The binder covers a largely helical face of an HPt domain-containing protein from Eubacteriales. This surface has a mostly nonpolar middle, an acidic rim at one end and several basic side chains at the other. A 66-residue minibinder lays two helices across it.

Target sequence: MQRTDRAAFGISDFYEAVGGDLDEVIDRLEDLDMVKENLLDFSEDTAYAELTENLRKNDSKDAFRAAHTLKGICYTFGIGRLGDSAAAICEELRRGAFPTGEMTERLTKEYDLVIRAIGRLRDGR

Starting binder: MEERRREKEERLERILEKLRKFLSKLFEEDLRFGPDDDGDDREWLLRIIEELLEFFERMFERYLNR

Backbone model:
């Protein structure tokens, strides 16, 4: 019997969308419920908003901190694509350069993807 | 009752220790790619690791106490 004909969206679909490995995250956080329940609160973190604000203000020191905070949160939850975009920004800031418009556009696109994927996970579709 | 609280605390401590090791390794590689790194970046990254662990502690503690 096929239970996926309504395009159900589960935690495995989430990790495919965000570029992560569910088994590694479960090993780090111990069990699926721990991963899923804390993941649903991901948008409550302010690191993304702080990163974009400090980039706009040309505050490289606070942008550096926010980018690393976002990277750490993303990789802890296995959110690989957004994590990678944050890591690229970390590298540019370490070199003394600000990220390009292309890099910041990618950051925004990857963040939106994660927020939409969390919404789909919450709704189950 | 006291045993349940101890078990939650032990679980939280175990998770946070795994995260400390994970984050330390993650950020250590970042520090090695900065040819002009003067040490201030290392101090900031160590503080970020501690702040992340405090953030995760509050998040997981809230969840474990549900």
């Amino acid at each position: 019997m096929q239970r996926t004909d309504r395009a159900a969206f589960g935690i495995s679909d989430f990790y495919e969308a965000v570029g992560g490995d569910l088994d590694e995250v479960i090993d780090r956080l111990e069990d699926l419920d721990m991963v899923k329940e804390n993941l649903l609160d991901f948008s409550e973190d302010t690191a993304y908003a702080e990163l974009t604000e400090n980039l706009r203000k040309n505050d490289s020191k606070d942008a550096f901190r926010a980018a690393h905070t976002l990277k750490g949160i993303c990789y802890t939850f296995g959110i690989g694509r957004l994590g990678d975009s944050a890591a690229a920004i970390c590298e540019e800031l370490r070199r003394g350069a600000f990220p390009t418009g292309e890099m910041t556009e990618r950051l925004t696109k990857e963040y939106d993807l994660v927020i939409r994927a969390i919404g789909r996970l919450r709704d189950g579709r | 009752m006291e045993e349940r609280r101890r078990e939650k605390e032990e679980r939280l401590e175990r998770i946070l220790e795994k995260l400390r090791k994970f984050l330390s390794k993650l950020f250590e590689e970042d520090l090695r790619f900065g040819p002009d790194d003067d040490g201030d970046d290392r101090e900031w990254l160590l503080r970020i690791i501690e702040e992340l662990l405090e953030f995760f502690e509050r998040m997981f503690e809230r969840y474990l106490n549900r």

All structures and outcomes here are computed predictions, not laboratory measurements. Each round alters the best design so far and is compared with it, and substitutions are kept only where stated. Residues belong to the binder unless marked as the target's.

Round 1: What does I15V/M59Y/Y63M do to the starting design?

Prediction: It ranks far lower. Val15 adds target Leu29 to its contacts, and Tyr59 leaves target Phe77 to hydrogen-bond with the target backbone. Met63 loses the tyrosine's hold on target Asp33, Met34 and Glu37, one plausible cost.

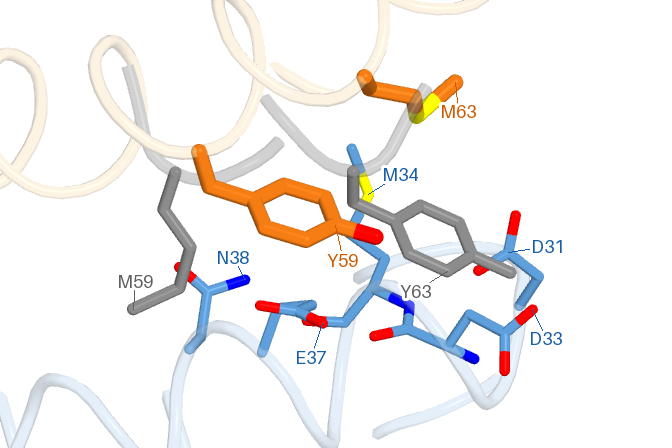
M59Y/Y63M near target Asp33, Met34 and Glu37, with the old binder overlaid on the new pose, old side chains gray, new ones orange and target residues blue. Only one of the repeated predictions is pictured each time, with dashes for its possible hydrogen bonds; the description keeps to bonds found in a majority of the models.

Round 2: How does R14M/L26Q/F27Y fare?

Prediction: Predicted binding is greatly reduced. Met14 cannot keep arginine's salt bridge to target Glu30. Positions 26 and 27 both let go of target Lys71, and a hydrogen bond from Tyr27 to the backbone of target His68 apparently fails to compensate.

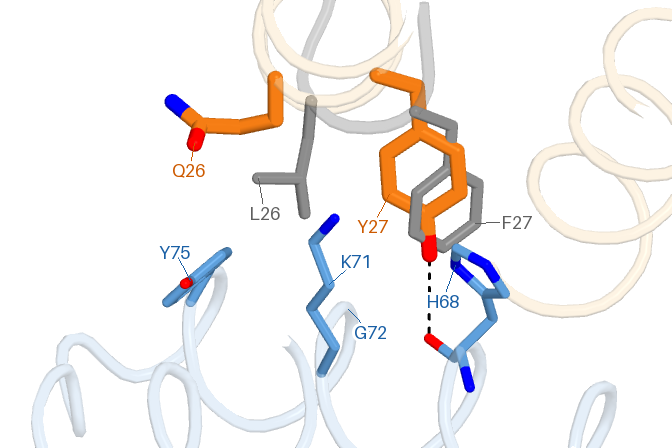
L26Q/F27Y beside target His68, Lys71 and Tyr75.

Round 3: What about L26V/D30Y/D41M?

Prediction: This design is predicted to bind much worse. Val26 keeps leucine's partners and Met41 reaches target Phe64. Tyr30 hydrogen-bonds to target Glu91 but forfeits salt bridges to target Lys71 and Arg94, suggesting that this basic patch prefers an acid.

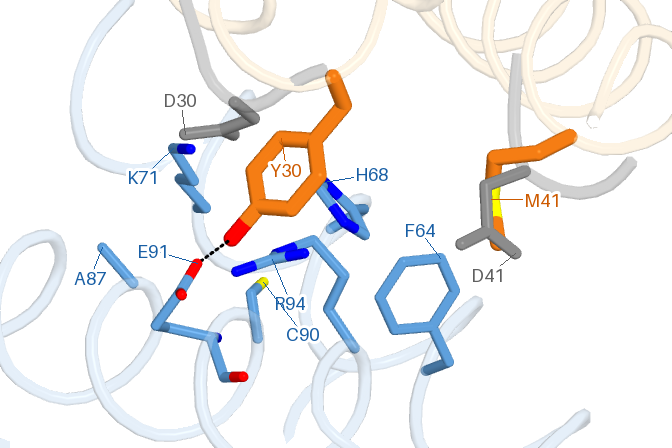
D30Y/D41M with target Phe64, Lys71, Glu91 and Arg94.

Round 4: What follows from I15V/R66E?

Prediction: The design ranks lower. Val15 again gains target Leu29, but Arg11 loses its salt bridge to target Glu30. Arg66 only grazes target Glu37, and glutamate there makes no lasting contact, though its charge may suit the acidic rim poorly.

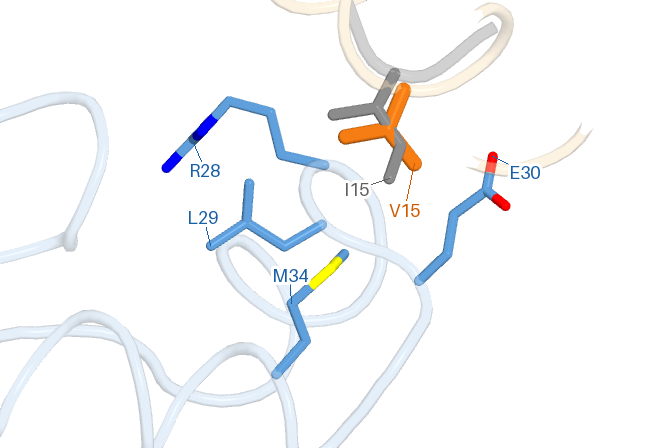
I15V next to target Leu29 and Glu30.

Round 5: What is the effect of R11G/K18G/L23K?

Prediction: It is predicted to be severely damaging. The binder can no longer be placed reliably, so its new contacts are unknown. The glycines remove side chains that engage target Asp27, Glu30 and Asp31 and may loosen the helix, while Lys23 brings charge where leucine meets target Gly72.

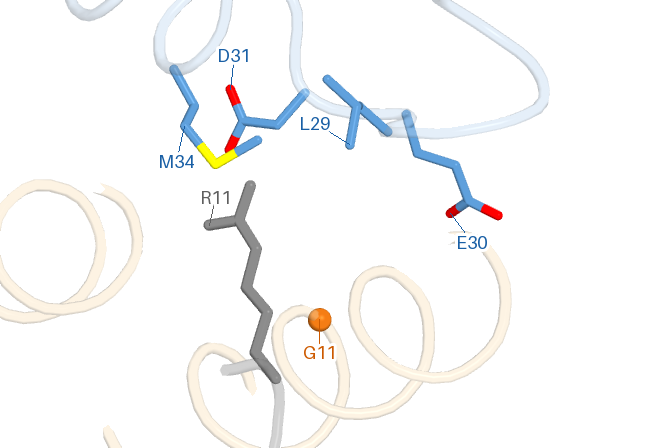
R11G with target Glu30 and Asp31.

Round 6: Where does R11K/W44I/L45I land?

Prediction: It ranks higher and becomes the best design so far. Lys11 retains the salt bridge to target Asp31, while Lys18 picks up target Glu30. Position 44 shifts from target Lys61 to target Phe64, which Ile45 also touches, as leucine does in the start. Compact nonpolar side chains may fit that ring well, but no single substitution can be credited. All three carry forward.

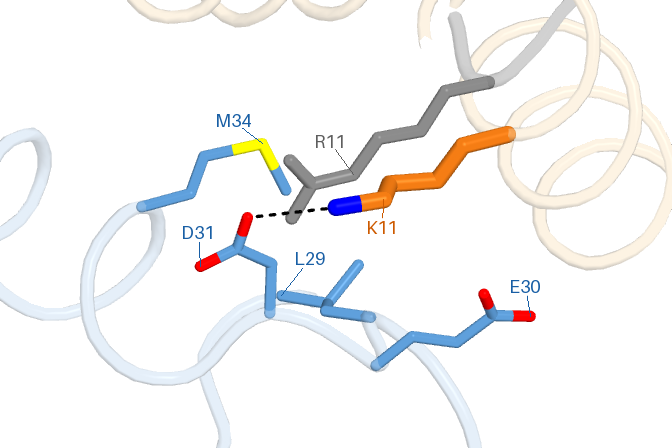
R11K near target Glu30 and Asp31.

Round 7: What happens with K11R/D30T?

Prediction: Predicted binding is sharply reduced. Arg11 merely brushes target Glu30, and the bridge to target Asp31 is gone. Thr30 still touches target Arg94 but lacks aspartate's salt bridge there and its hydrogen bond to target His68, again hinting that an acid belongs here.

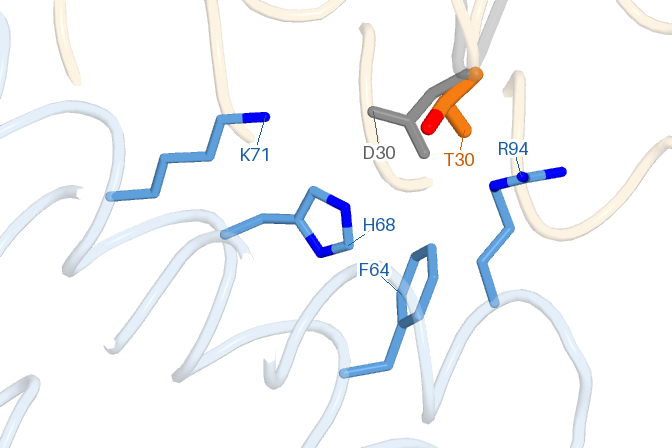
D30T facing target His68, Lys71 and Arg94.

Round 8: How does R14Y/F22T/E29D compare?

Prediction: It is a far poorer predicted binder. Position 14 loses its salt bridge to target Glu30, and position 29 its bridge to target Arg94. Thr22 seems too small to replace a ring lying against target Arg28 and Tyr75.

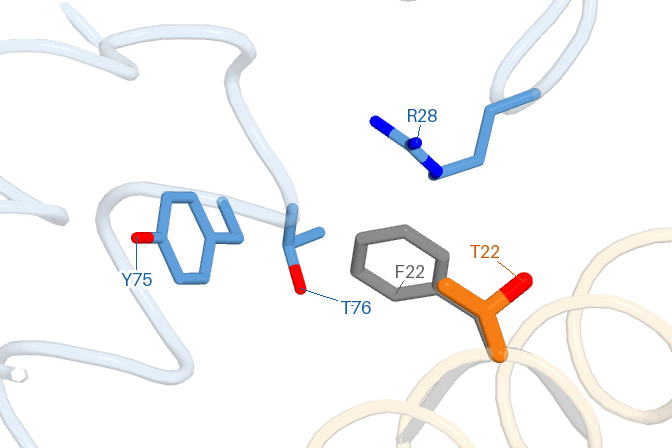
F22T beside target Arg28, Tyr75 and Thr76.

Round 9: What comes of F22Y/F56Y?

Prediction: The pair is predicted to be highly damaging. Tyr22 gains a hydrogen bond to the backbone of target Tyr75, and Tyr56 one to target Thr76. However, positions 55 and 56 both lose target Ile73, so the added hydroxyls may disturb close nonpolar packing.

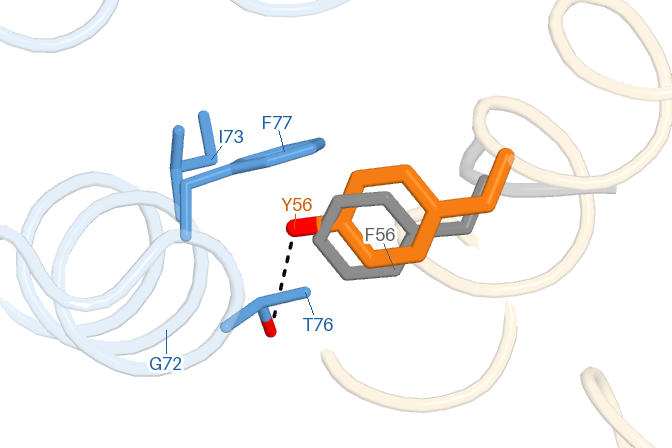
F56Y among target Ile73, Thr76 and Phe77.

Round 10: And K11M/L26G?

Prediction: This version is predicted to bind worse. Uncharged Met11 cannot form a salt bridge with target Asp31. Gly26 has no side chain to cover target Lys71 and Tyr75, and either loss could contribute.

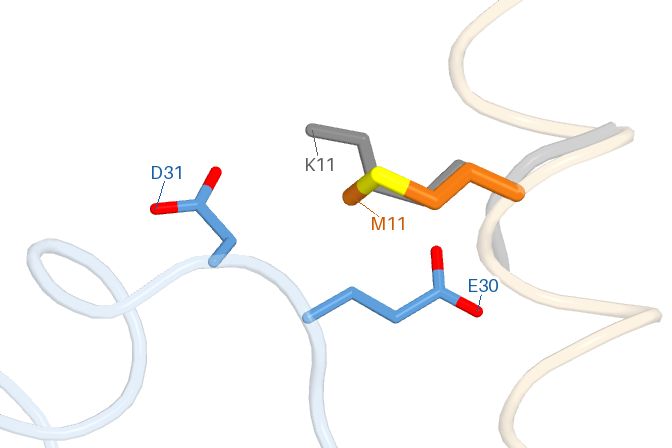
K11M opposite target Glu30 and Asp31.

Round 11: What does L19W/M59H bring?

Prediction: It ranks much lower. Trp19 keeps target Leu29 and Thr76 but loses target Arg28, while His59 trades target Phe77 for a hydrogen bond to target Asp41. Phe55 and Phe56 part from target Ile73, perhaps because bulky tryptophan shifts the fit.

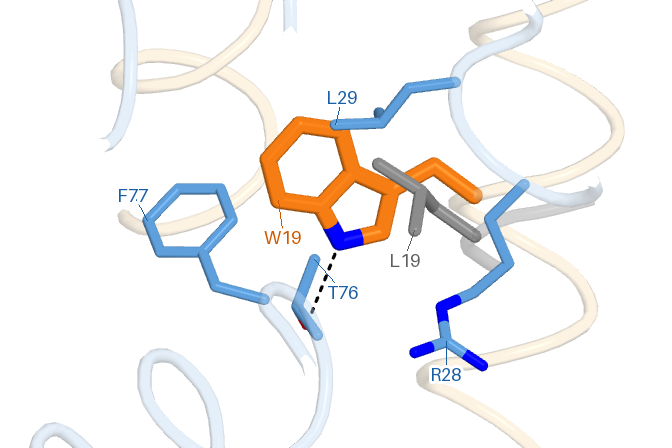
L19W with target Arg28, Leu29 and Thr76.

Round 12: How does L26Y/R47Y/F60H turn out?

Prediction: Predicted binding is strongly reduced. Tyr26 keeps leucine's partners, and Tyr47 finds no stable partner. His60 retains target Met34 but loses target Leu29, possibly because a smaller, more polar ring suits these oily residues less well.

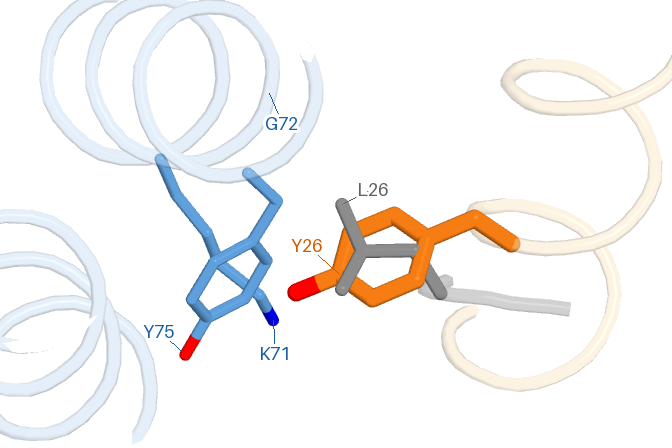
L26Y alongside target Lys71 and Tyr75.

Round 13: What results from L19F/F56S?

Prediction: The result is a much poorer predicted binder. Phe19 keeps only target Thr76, giving up target Arg28 and Leu29. Ser56 abandons target Ile73, Thr76 and Phe77, probably leaving a hollow in the nonpolar center.

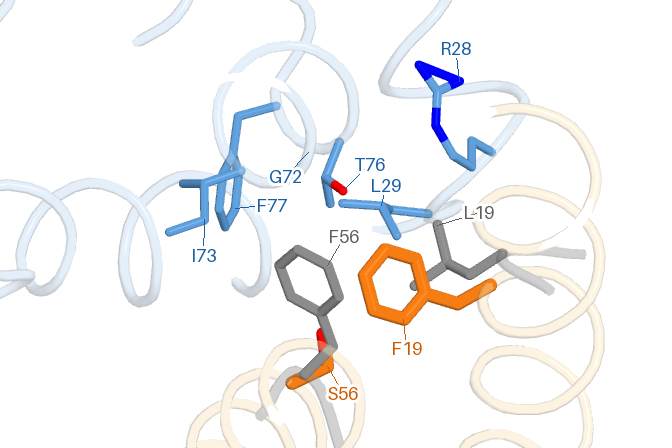
L19F/F56S near target Leu29, Ile73, Thr76 and Phe77.

Round 14: Where does E29K/I45L/M59T stand?

Prediction: It ranks lower. Leu45 touches the same residues as isoleucine, and Thr59 keeps target Asn38 but not target Phe77. Lys29 reverses a charge and breaks the salt bridge to target Arg94, a possible cause.

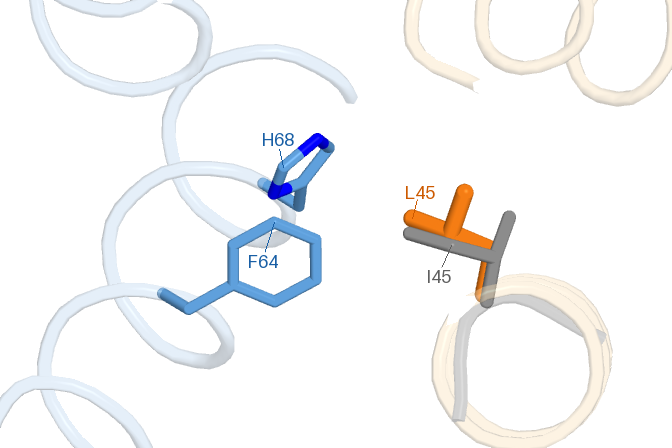
I45L next to target Phe64 and His68.

Round 15: What about L26N/F56M/Y63F?

Prediction: The design is predicted to bind far worse. Phe63 preserves tyrosine's contacts and adds target Asp31. Asn26 loses target Lys71 and Met56 loses target Ile73, which look like the likelier costs.

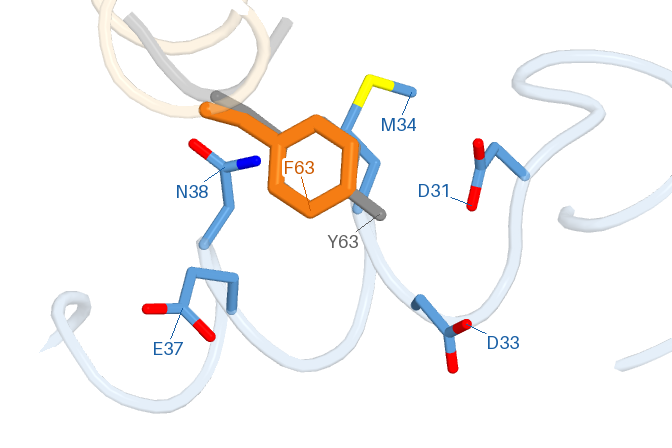
Y63F beside target Asp31, Asp33, Met34 and Glu37.

Round 16: How does I48V/M59K fare?

Prediction: Predicted binding is improved, and both substitutions are kept. Val48 still rests against target Arg65 and His68. Lys59 keeps target Asn38 and gives up target Phe77. Its charge may suit the nearby acidic rim, but no salt bridge appears there, and the contacts do not clearly explain the gain.

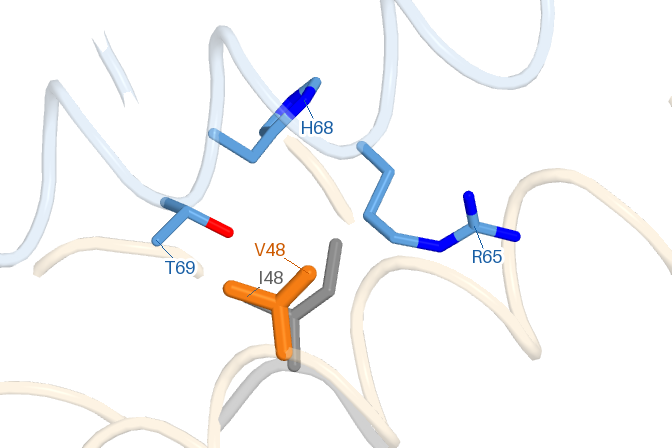
I48V with target Arg65, His68 and Thr69.

The best design overall carries R11K/W44I/L45I/I48V/M59K and is predicted to bind better than the start: MEERRREKEEKLERILEKLRKFLSKLFEEDLRFGPDDDGDDREIILRVIEELLEFFERKFERYLNR

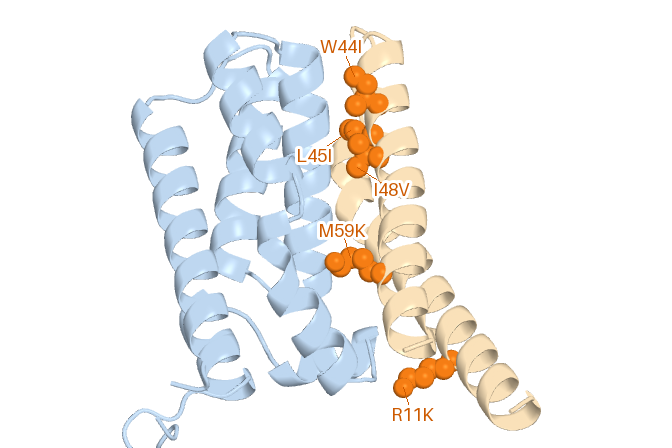
The whole final complex, with the target pale blue, the binder pale orange and side chains that differ from the start as orange spheres.

What, then, does this target want from a binder?

The predictions favor a closely fitted nonpolar center: Leu19, Phe22, Leu26 and Phe27 on the first helix, and Leu52, Phe55, Phe56 and Phe60 on the second. These cover target Leu29, Met34 and the helical face from target His68 to Phe77. Tyr63 extends the cover at one end, and compact Ile44, Ile45 and Val48 gather around target Phe64 and His68 at the other.

At the edges they favor complementary charge, with Lys11, Arg14 and Lys18 facing target Glu30 and Asp31, and Asp30 near target Lys71 and Arg94. Position 59 accommodates lysine.

They disfavor removing those edge charges, putting glycine into the first helix, and making the central side chains bulkier, much smaller or more polar, even when a hydrogen bond is gained. Because every round combines substitutions, each single-position preference remains an inference.